# Point mutations in a nanobody modelled against CyaY

The target was the iron-sulfur cluster assembly protein CyaY from Burkholderiales.

Target sequence: MNDLPQTDYLSLADAMLSRVEAAADAVDIDSKREGSVLTLELDNDEKIIINLQAPLQELWLASKSGAHHFRYGAGQWLDTRSGLRFEDLVQQAVRQQGGPLLAPL

Starting nanobody, numbered sequentially along the chain: QLQLVESGGGLVQAGGSMRLSCAASGSISGYILGWHRQAPGKQRELVAAIGEDRTYYDDSVKGRFTISRDNTKNTVYLQMNSLKVEDTAVYYCARYDPFDFLKKYWGQGTQVTVSS

Co-folded model of the target and the binder:
């Protein structure tokens, strides 16, 4: 059971973008949402980008430290290569780029 | 400007097999590519997609179709087995934008016709 109905994927991925938005707002990190793309705007014009990639049913994270791709399974978004949780990797990216950690996701 | 050219379509009897190719004019490394199809009177639908080491298949083709890629040839393939009349469609190759999955480059399409 690795694939979701597309509507379930879209709902879950959109919900995670909304949770990141709220978590960033709670610690005064600016964010901009344009459809399926969420950009966190950190100091010194540094950005962290989180976006949907519906063709693979993935959630993508791009930061100064690299790019990660996540799939949903068993209630979690997990990195397709390392198996680490999305929540952990987005916090790592924010910390590495000098931002305050996000509120818990 | 990226160009995608599909080939390999044609007429095949139900139960048969066919392999589609999609040649890109530039590098496909790091991109997601996919095959879509459009049957008469229907909307274009995603059939299969491939990243560097991850794939997705629509339920209607799982176990019958296999997507693959060769980055050195900038080519993506769709092996179609156990074909059904319902698979009859124009098949389009697409390369997706890394940030906005609604933005894609499309090929011109190749007709696949499955006869009973």

Every structure and binding outcome here came from computation, and nothing was measured experimentally.

## Y to R at position 96

Mutating Y to R at position 96, in CDR3, put the variant far behind the starting design in the prediction. Y96 had rested against target P55, and with arginine no reliable complex was modelled. A flexible, charged side chain was probably a poor substitute for an aromatic face against the proline ring.

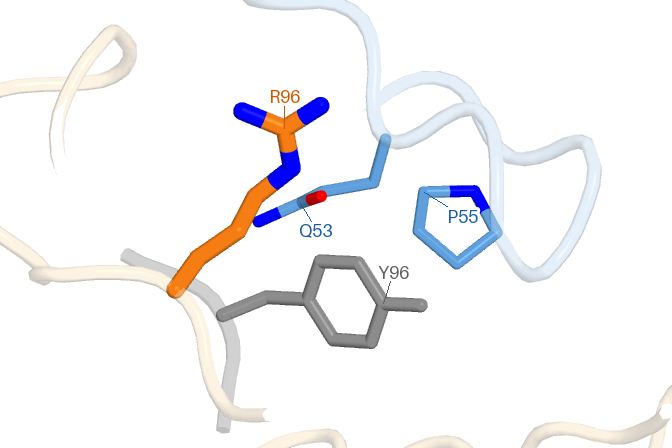
Y to R at position 96, overlaid on the earlier pose, with the old side chain gray, the new one orange and target Q53 and P55 blue. Here and below, any dashes link polar atoms that lie close in one sampled model; some don't hold up in repeat predictions, and the text doesn't count them.

## T to Q at position 55

The CDR2 mutation T to Q at position 55 came out behind. The backbone of T55 had formed a hydrogen bond with target R71, whereas glutamine only grazed target L56 and R71. Losing the branched threonine may have shifted the local backbone.

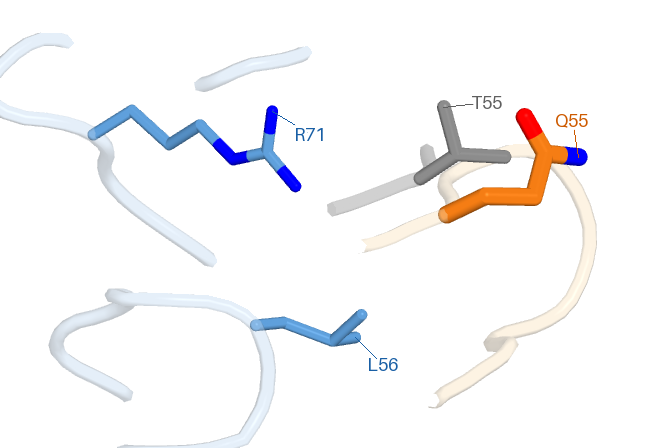
T to Q at position 55, with target L56 and R71.

## I to L at position 32

With I to L at position 32, in CDR1, the variant fell far behind. I32 had lain against target Q53, L56 and W60, and the leucine variant could not be placed with confidence. The two side chains match in size and are both hydrophobic, which suggested a problem with leucine's branching.

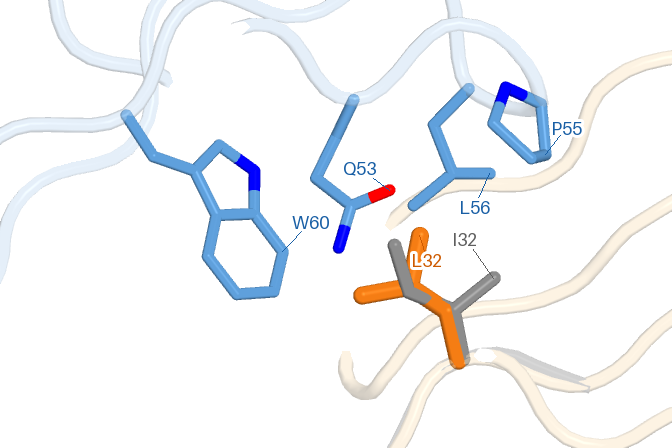
I to L at position 32, overlaid on the earlier pose, with target Q53, P55, L56 and W60.

## Y to D at position 57

Y to D at position 57, in CDR2, came out far behind in the prediction. Y57 had made only marginal contact with target D3, yet the variant had no dependable binding mode. Charge repulsion or lost support for the loop was possible, but the contacts did not explain so large an effect.

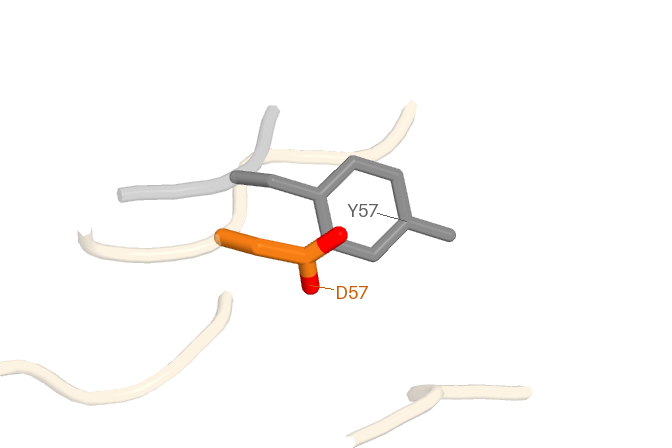
Y to D at position 57, with no target residue near enough to draw.

## R to Y at position 54

Changing R to Y at position 54, in CDR2, left the variant far behind. R54 had formed a salt bridge with target E58, a hydrogen bond with target H69 and a contact with target T80. Tyrosine gave no convincing complex, plausibly because a neutral ring could not replace the charge pairing.

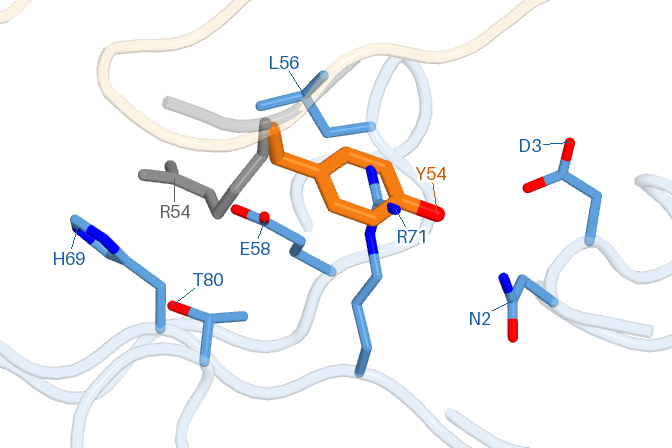
R to Y at position 54, overlaid on the earlier pose, with target residues including E58, H69 and T80.

## G to D at position 51

The prediction placed G to D at position 51, in CDR2, far behind. G51 had just brushed target L56, and with aspartate the nanobody's placement became uncertain. A carboxylate may have been unwelcome beside that leucine, or the loop may have needed glycine's flexibility.

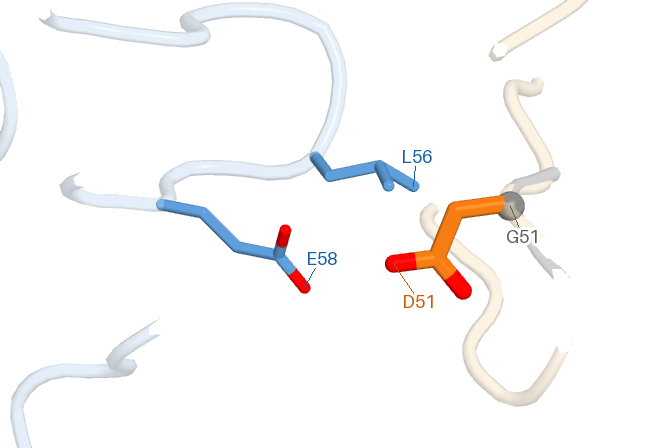
G to D at position 51, overlaid on the earlier pose, with target L56 and E58.

## R to Q at position 54

R to Q at position 54 also finished far behind, with no reliable complex. Glutamine could donate hydrogen bonds, but lacked arginine's reach and the charge that paired with target E58. Together with the tyrosine variant, this suggested a preference for a long, positive side chain.

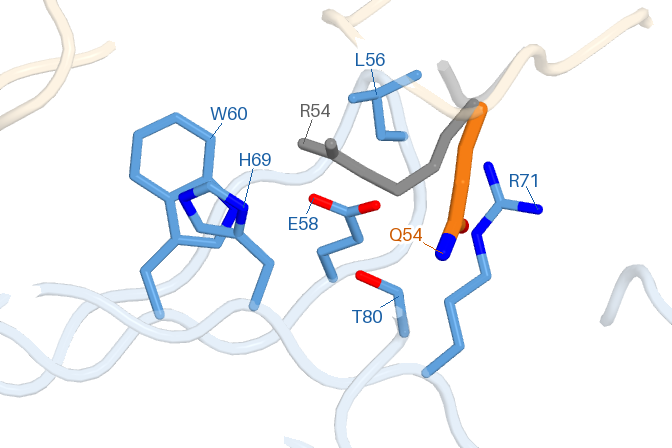
R to Q at position 54, overlaid on the earlier pose, with target residues including E58, H69 and T80.

## Y to V at position 96

The variant with Y to V at position 96 came out far behind. Valine removed the ring that had met target P55, and no trustworthy pose emerged. Since arginine had fared similarly, the position appeared to need a broad ring surface that a small hydrophobic group could not supply.

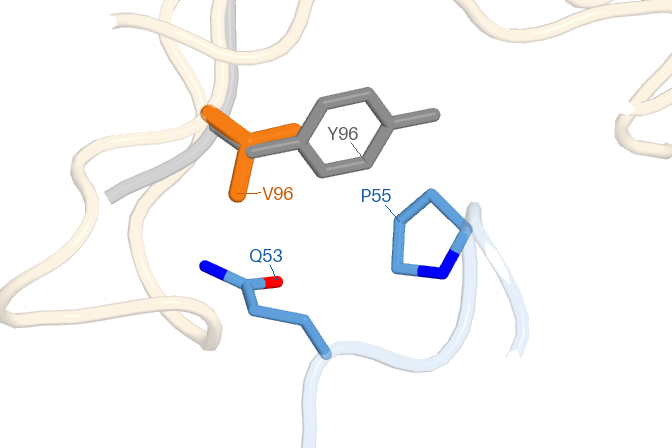
Y to V at position 96, overlaid on the earlier pose, with target Q53 and P55.

## F to Y at position 101

F to Y at position 101, in CDR3, came out far ahead in the prediction, and this variant replaced the start as the working design. Both rings contacted target S36, L52, Q53, A54 and P55. Elsewhere, binder A49 lost contact with target P55, binder T55 lost its hydrogen bond to target R71, and binder R54 traded packing against target H69 for the like-charged R71.

The added hydroxyl may have suited the partly polar surroundings, but it formed no identified hydrogen bond, and the contacts did not account for the large gain.

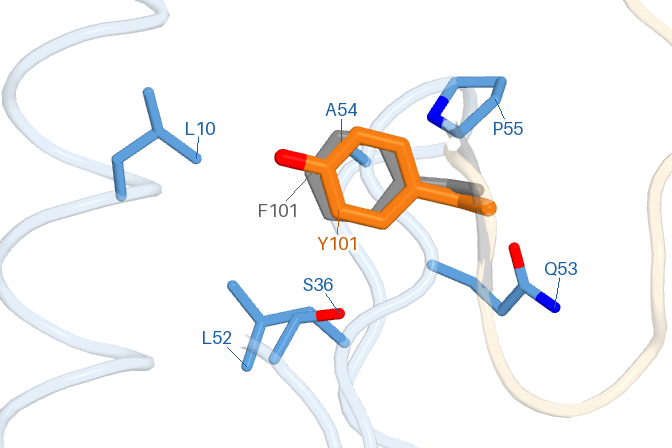
F to Y at position 101, with target L10, S36 and L52 through P55.

## F to Y at position 99

Mutating F to Y at position 99, in CDR3, left the variant about level with the working design, and F99 was kept. Tyrosine preserved the contact with target I49 and the backbone hydrogen bond to target N51, although binder R54 packed less closely with target E58. The hydroxyl seemed tolerated without adding anything.

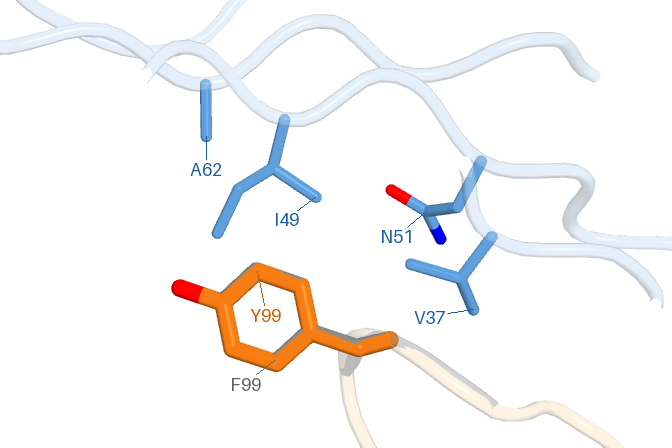
F to Y at position 99, with target V37, I49, N51 and A62.

## Y to N at position 56

The CDR2 mutation Y to N at position 56 came out ahead and joined Y101 in the working design. By this stage Y56 had only skimmed target D3, P55 and L56. Asparagine formed a hydrogen bond to the backbone of target P55 and settled against target L56, so a compact polar group apparently served better than a loosely held ring. Binder A49 also regained target P55, and binder R54 re-engaged target H69, with its charge further from target R71.

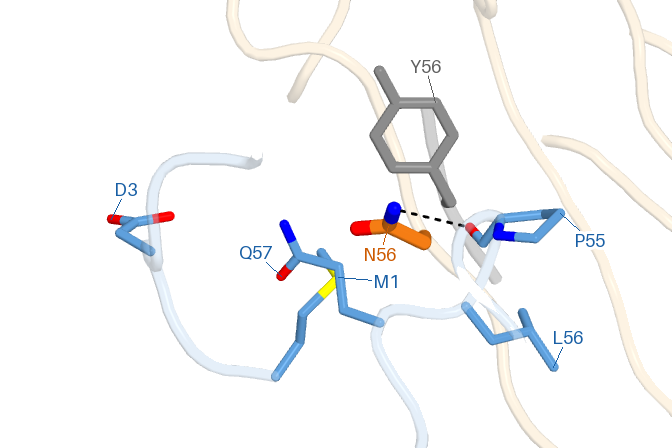
Y to N at position 56, with target M1, D3, P55, L56 and Q57.

## F to N at position 99

F to N at position 99 dropped the variant far behind the working design. The contact with target I49 and the backbone hydrogen bond to target N51 gave way to faint contacts with target S36, V37 and N51. Binder L46, D53 and D97 also lost their interactions with target P55, R81 and Q53, respectively. Given that tyrosine was tolerated, an aromatic ring here probably helped to seat CDR3.

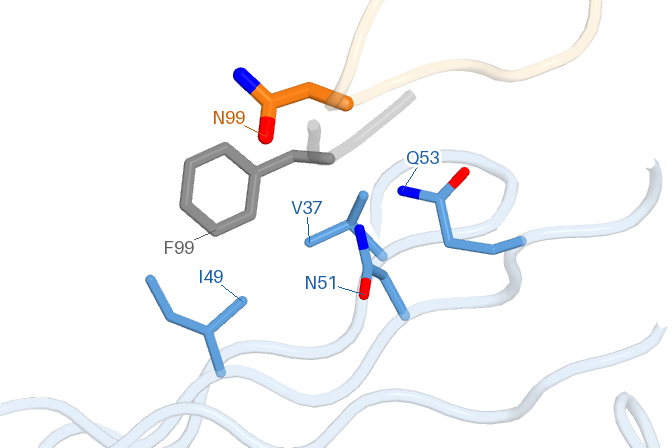
F to N at position 99, with target V37, I49, N51 and Q53.

## I to G at position 32

With I to G at position 32, the prediction was essentially unchanged, and I32 stayed. Glycine lost target Q53 and scarcely reached target L56 and W60, while binder R54 loosened from target E58 and H69. In possible compensation, binder A49 met target L56, and binder D53 gained a hydrogen bond to target T80 and packing against target R81. Removing this side chain thus seemed easier to accommodate than reshaping it to leucine, although leucine was tested in an earlier design.

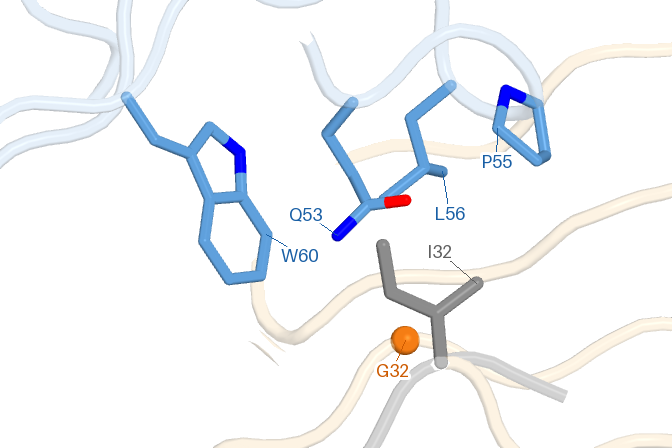
I to G at position 32, with target Q53, P55, L56 and W60.

## D to Y at position 97

Changing D to Y at position 97, in CDR3, put the variant far behind. The backbone hydrogen bond from D97 to target Q53 disappeared, as did the one from binder P98 to target N51. Because both involved the nanobody's main chain, the mutation probably disturbed the loop shape that matched this target strand.

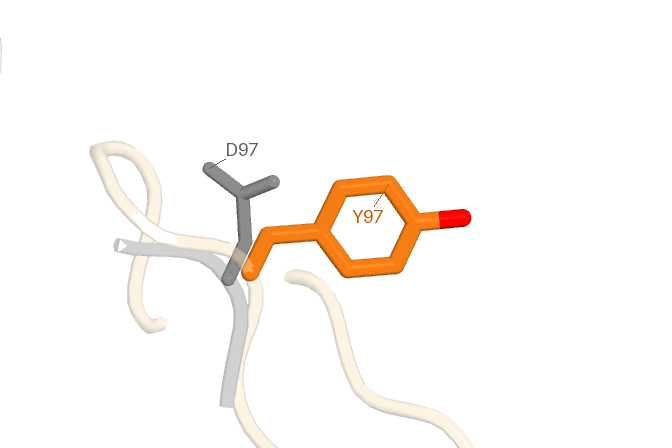
D to Y at position 97, with no target residue near enough to draw.

## Y to W at position 96

Y to W at position 96 finished roughly even with the working design and was not carried forward. Tryptophan lay against target P55 as tyrosine had. Set beside the arginine and valine variants, this supported a need for an aromatic face, with no evident benefit from a larger one.

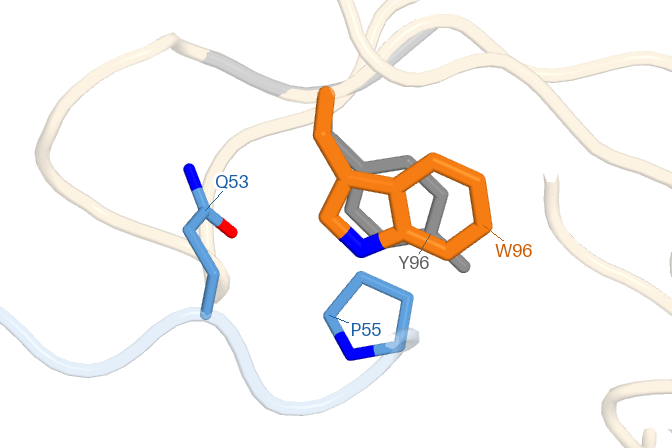
Y to W at position 96, with target Q53 and P55.

## N to P at position 56

The variant with N to P at position 56 came out behind. Proline kept the contact with target L56 but, having no hydrogen to donate, lost the bond to the backbone of target P55. Binder A49 also left target P55, and binder R54 lost its salt bridge with target E58. A new salt bridge between binder E52 and target R81 apparently did not offset these losses.

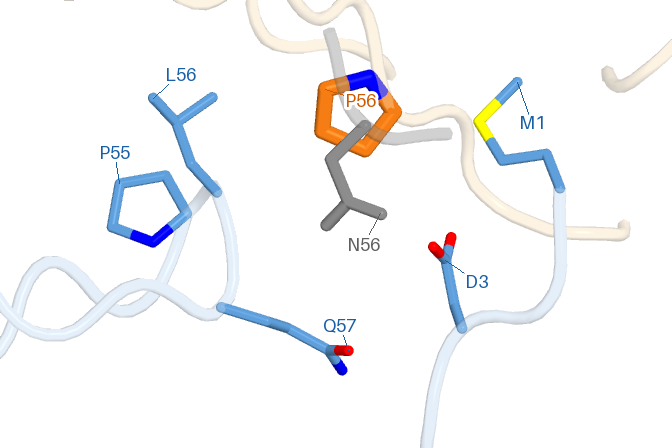
N to P at position 56, with target M1, D3, P55, L56 and Q57.

## N to R at position 56

N to R at position 56 moved ahead in the prediction and entered the working design. Arginine retained the contact with target L56 and the hydrogen bond to the backbone of target P55. It also reached further along the target, touching Q57 and forming a salt bridge with D3 and a hydrogen bond with Q6. These additions plausibly outweighed the lost hydrogen bond between binder R54 and target H69.

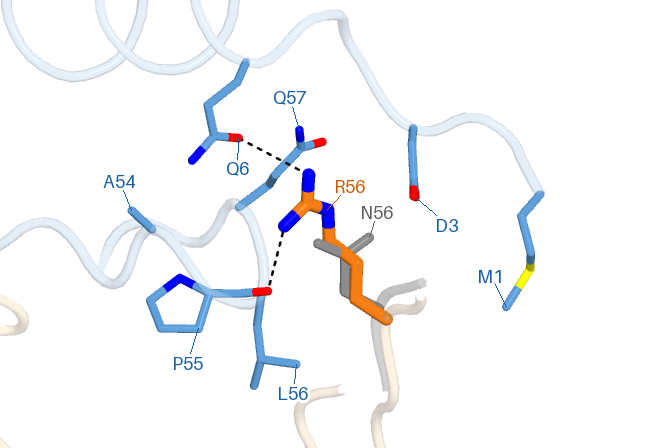
N to R at position 56, with target residues including D3, Q6, P55, L56 and Q57.

## P to R at position 98

Mutating P to R at position 98, in CDR3, brought the variant out ahead, and R98 joined R56 and Y101 in the working design. Proline had made backbone hydrogen bonds to target N51 and Q53, and arginine kept only the latter. Neighbouring binder F99, however, gained contacts with target V37 and N51. The benefit may therefore have come from freeing the loop of proline's constraint, since the new charge had no identified partner.

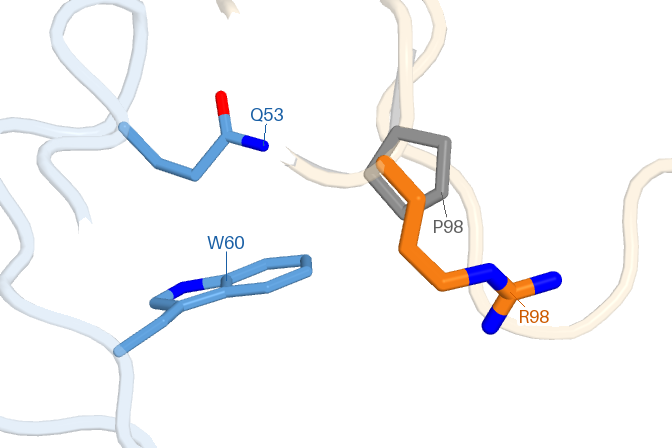
P to R at position 98, with target Q53 and W60.

## R to N at position 56

Reverting R to N at position 56 left the variant behind the working design. Asparagine still engaged target L56 and the backbone of target P55, but lost the salt bridge with target D3 and the contact with target Q57. Elsewhere, binder R54 rearranged its contacts, binder T55 regained its hydrogen bond to target R71, and binder F99 lost target V37. The comparison again suggested an advantage from arginine's length and charge.

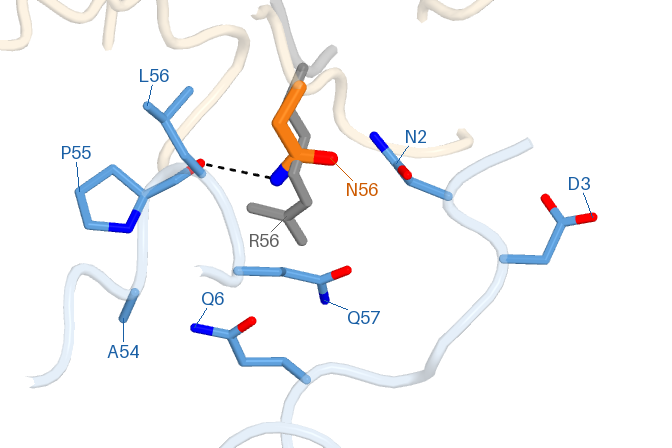
R to N at position 56, with target residues including D3, P55, L56 and Q57.

## The design with R56, R98 and Y101

The best design overall combined Y to R at position 56, P to R at position 98 and F to Y at position 101. It came out far ahead of the start in the prediction, with a confidently modelled interface.

Final sequence: QLQLVESGGGLVQAGGSMRLSCAASGSISGYILGWHRQAPGKQRELVAAIGEDRTRYDDSVKGRFTISRDNTKNTVYLQMNSLKVEDTAVYYCARYDRFDYLKKYWGQGTQVTVSS

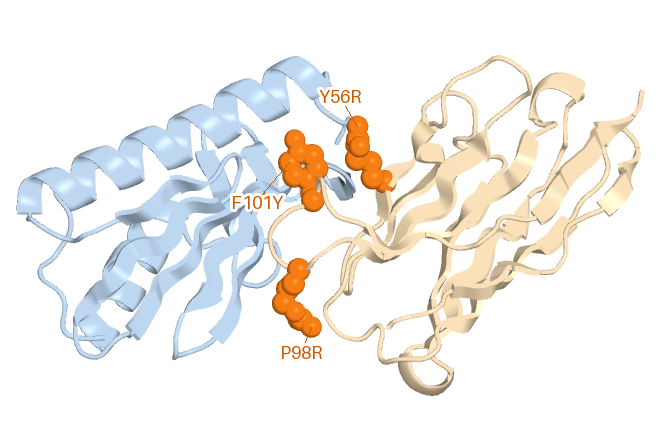
The final complex, with the target pale blue, the nanobody pale orange and the side chains that differ from the start as orange spheres.

## What the predictions favored

The modelled interface centred on target residues N51 to L56, with target P55 surrounded by binder I32, L46, A49, R56, Y96 and Y101. In CDR3, the predictions favored aromatic side chains: Y or W at position 96, F or Y at position 99 against target I49, and Y over F at position 101. They also favored a loop whose backbone bonded to target N51 and Q53, with D at position 97 and R over P at position 98.

Around this core, the favored design paired opposite charges: binder R54 with target E58, binder R56 and K62 with target D3, and binder D53 with target R81. Of these binder positions, only 54 and 56 were varied, and arginine led at both.

The predictions argued against non-aromatic residues at binder positions 96 and 99, neutral replacements for R54, and aspartate at 51 or 57. They also disfavored glutamine at 55, proline at 56 and tyrosine at 97. At position 32, isoleucine and glycine fared alike, and leucine was the side chain to avoid.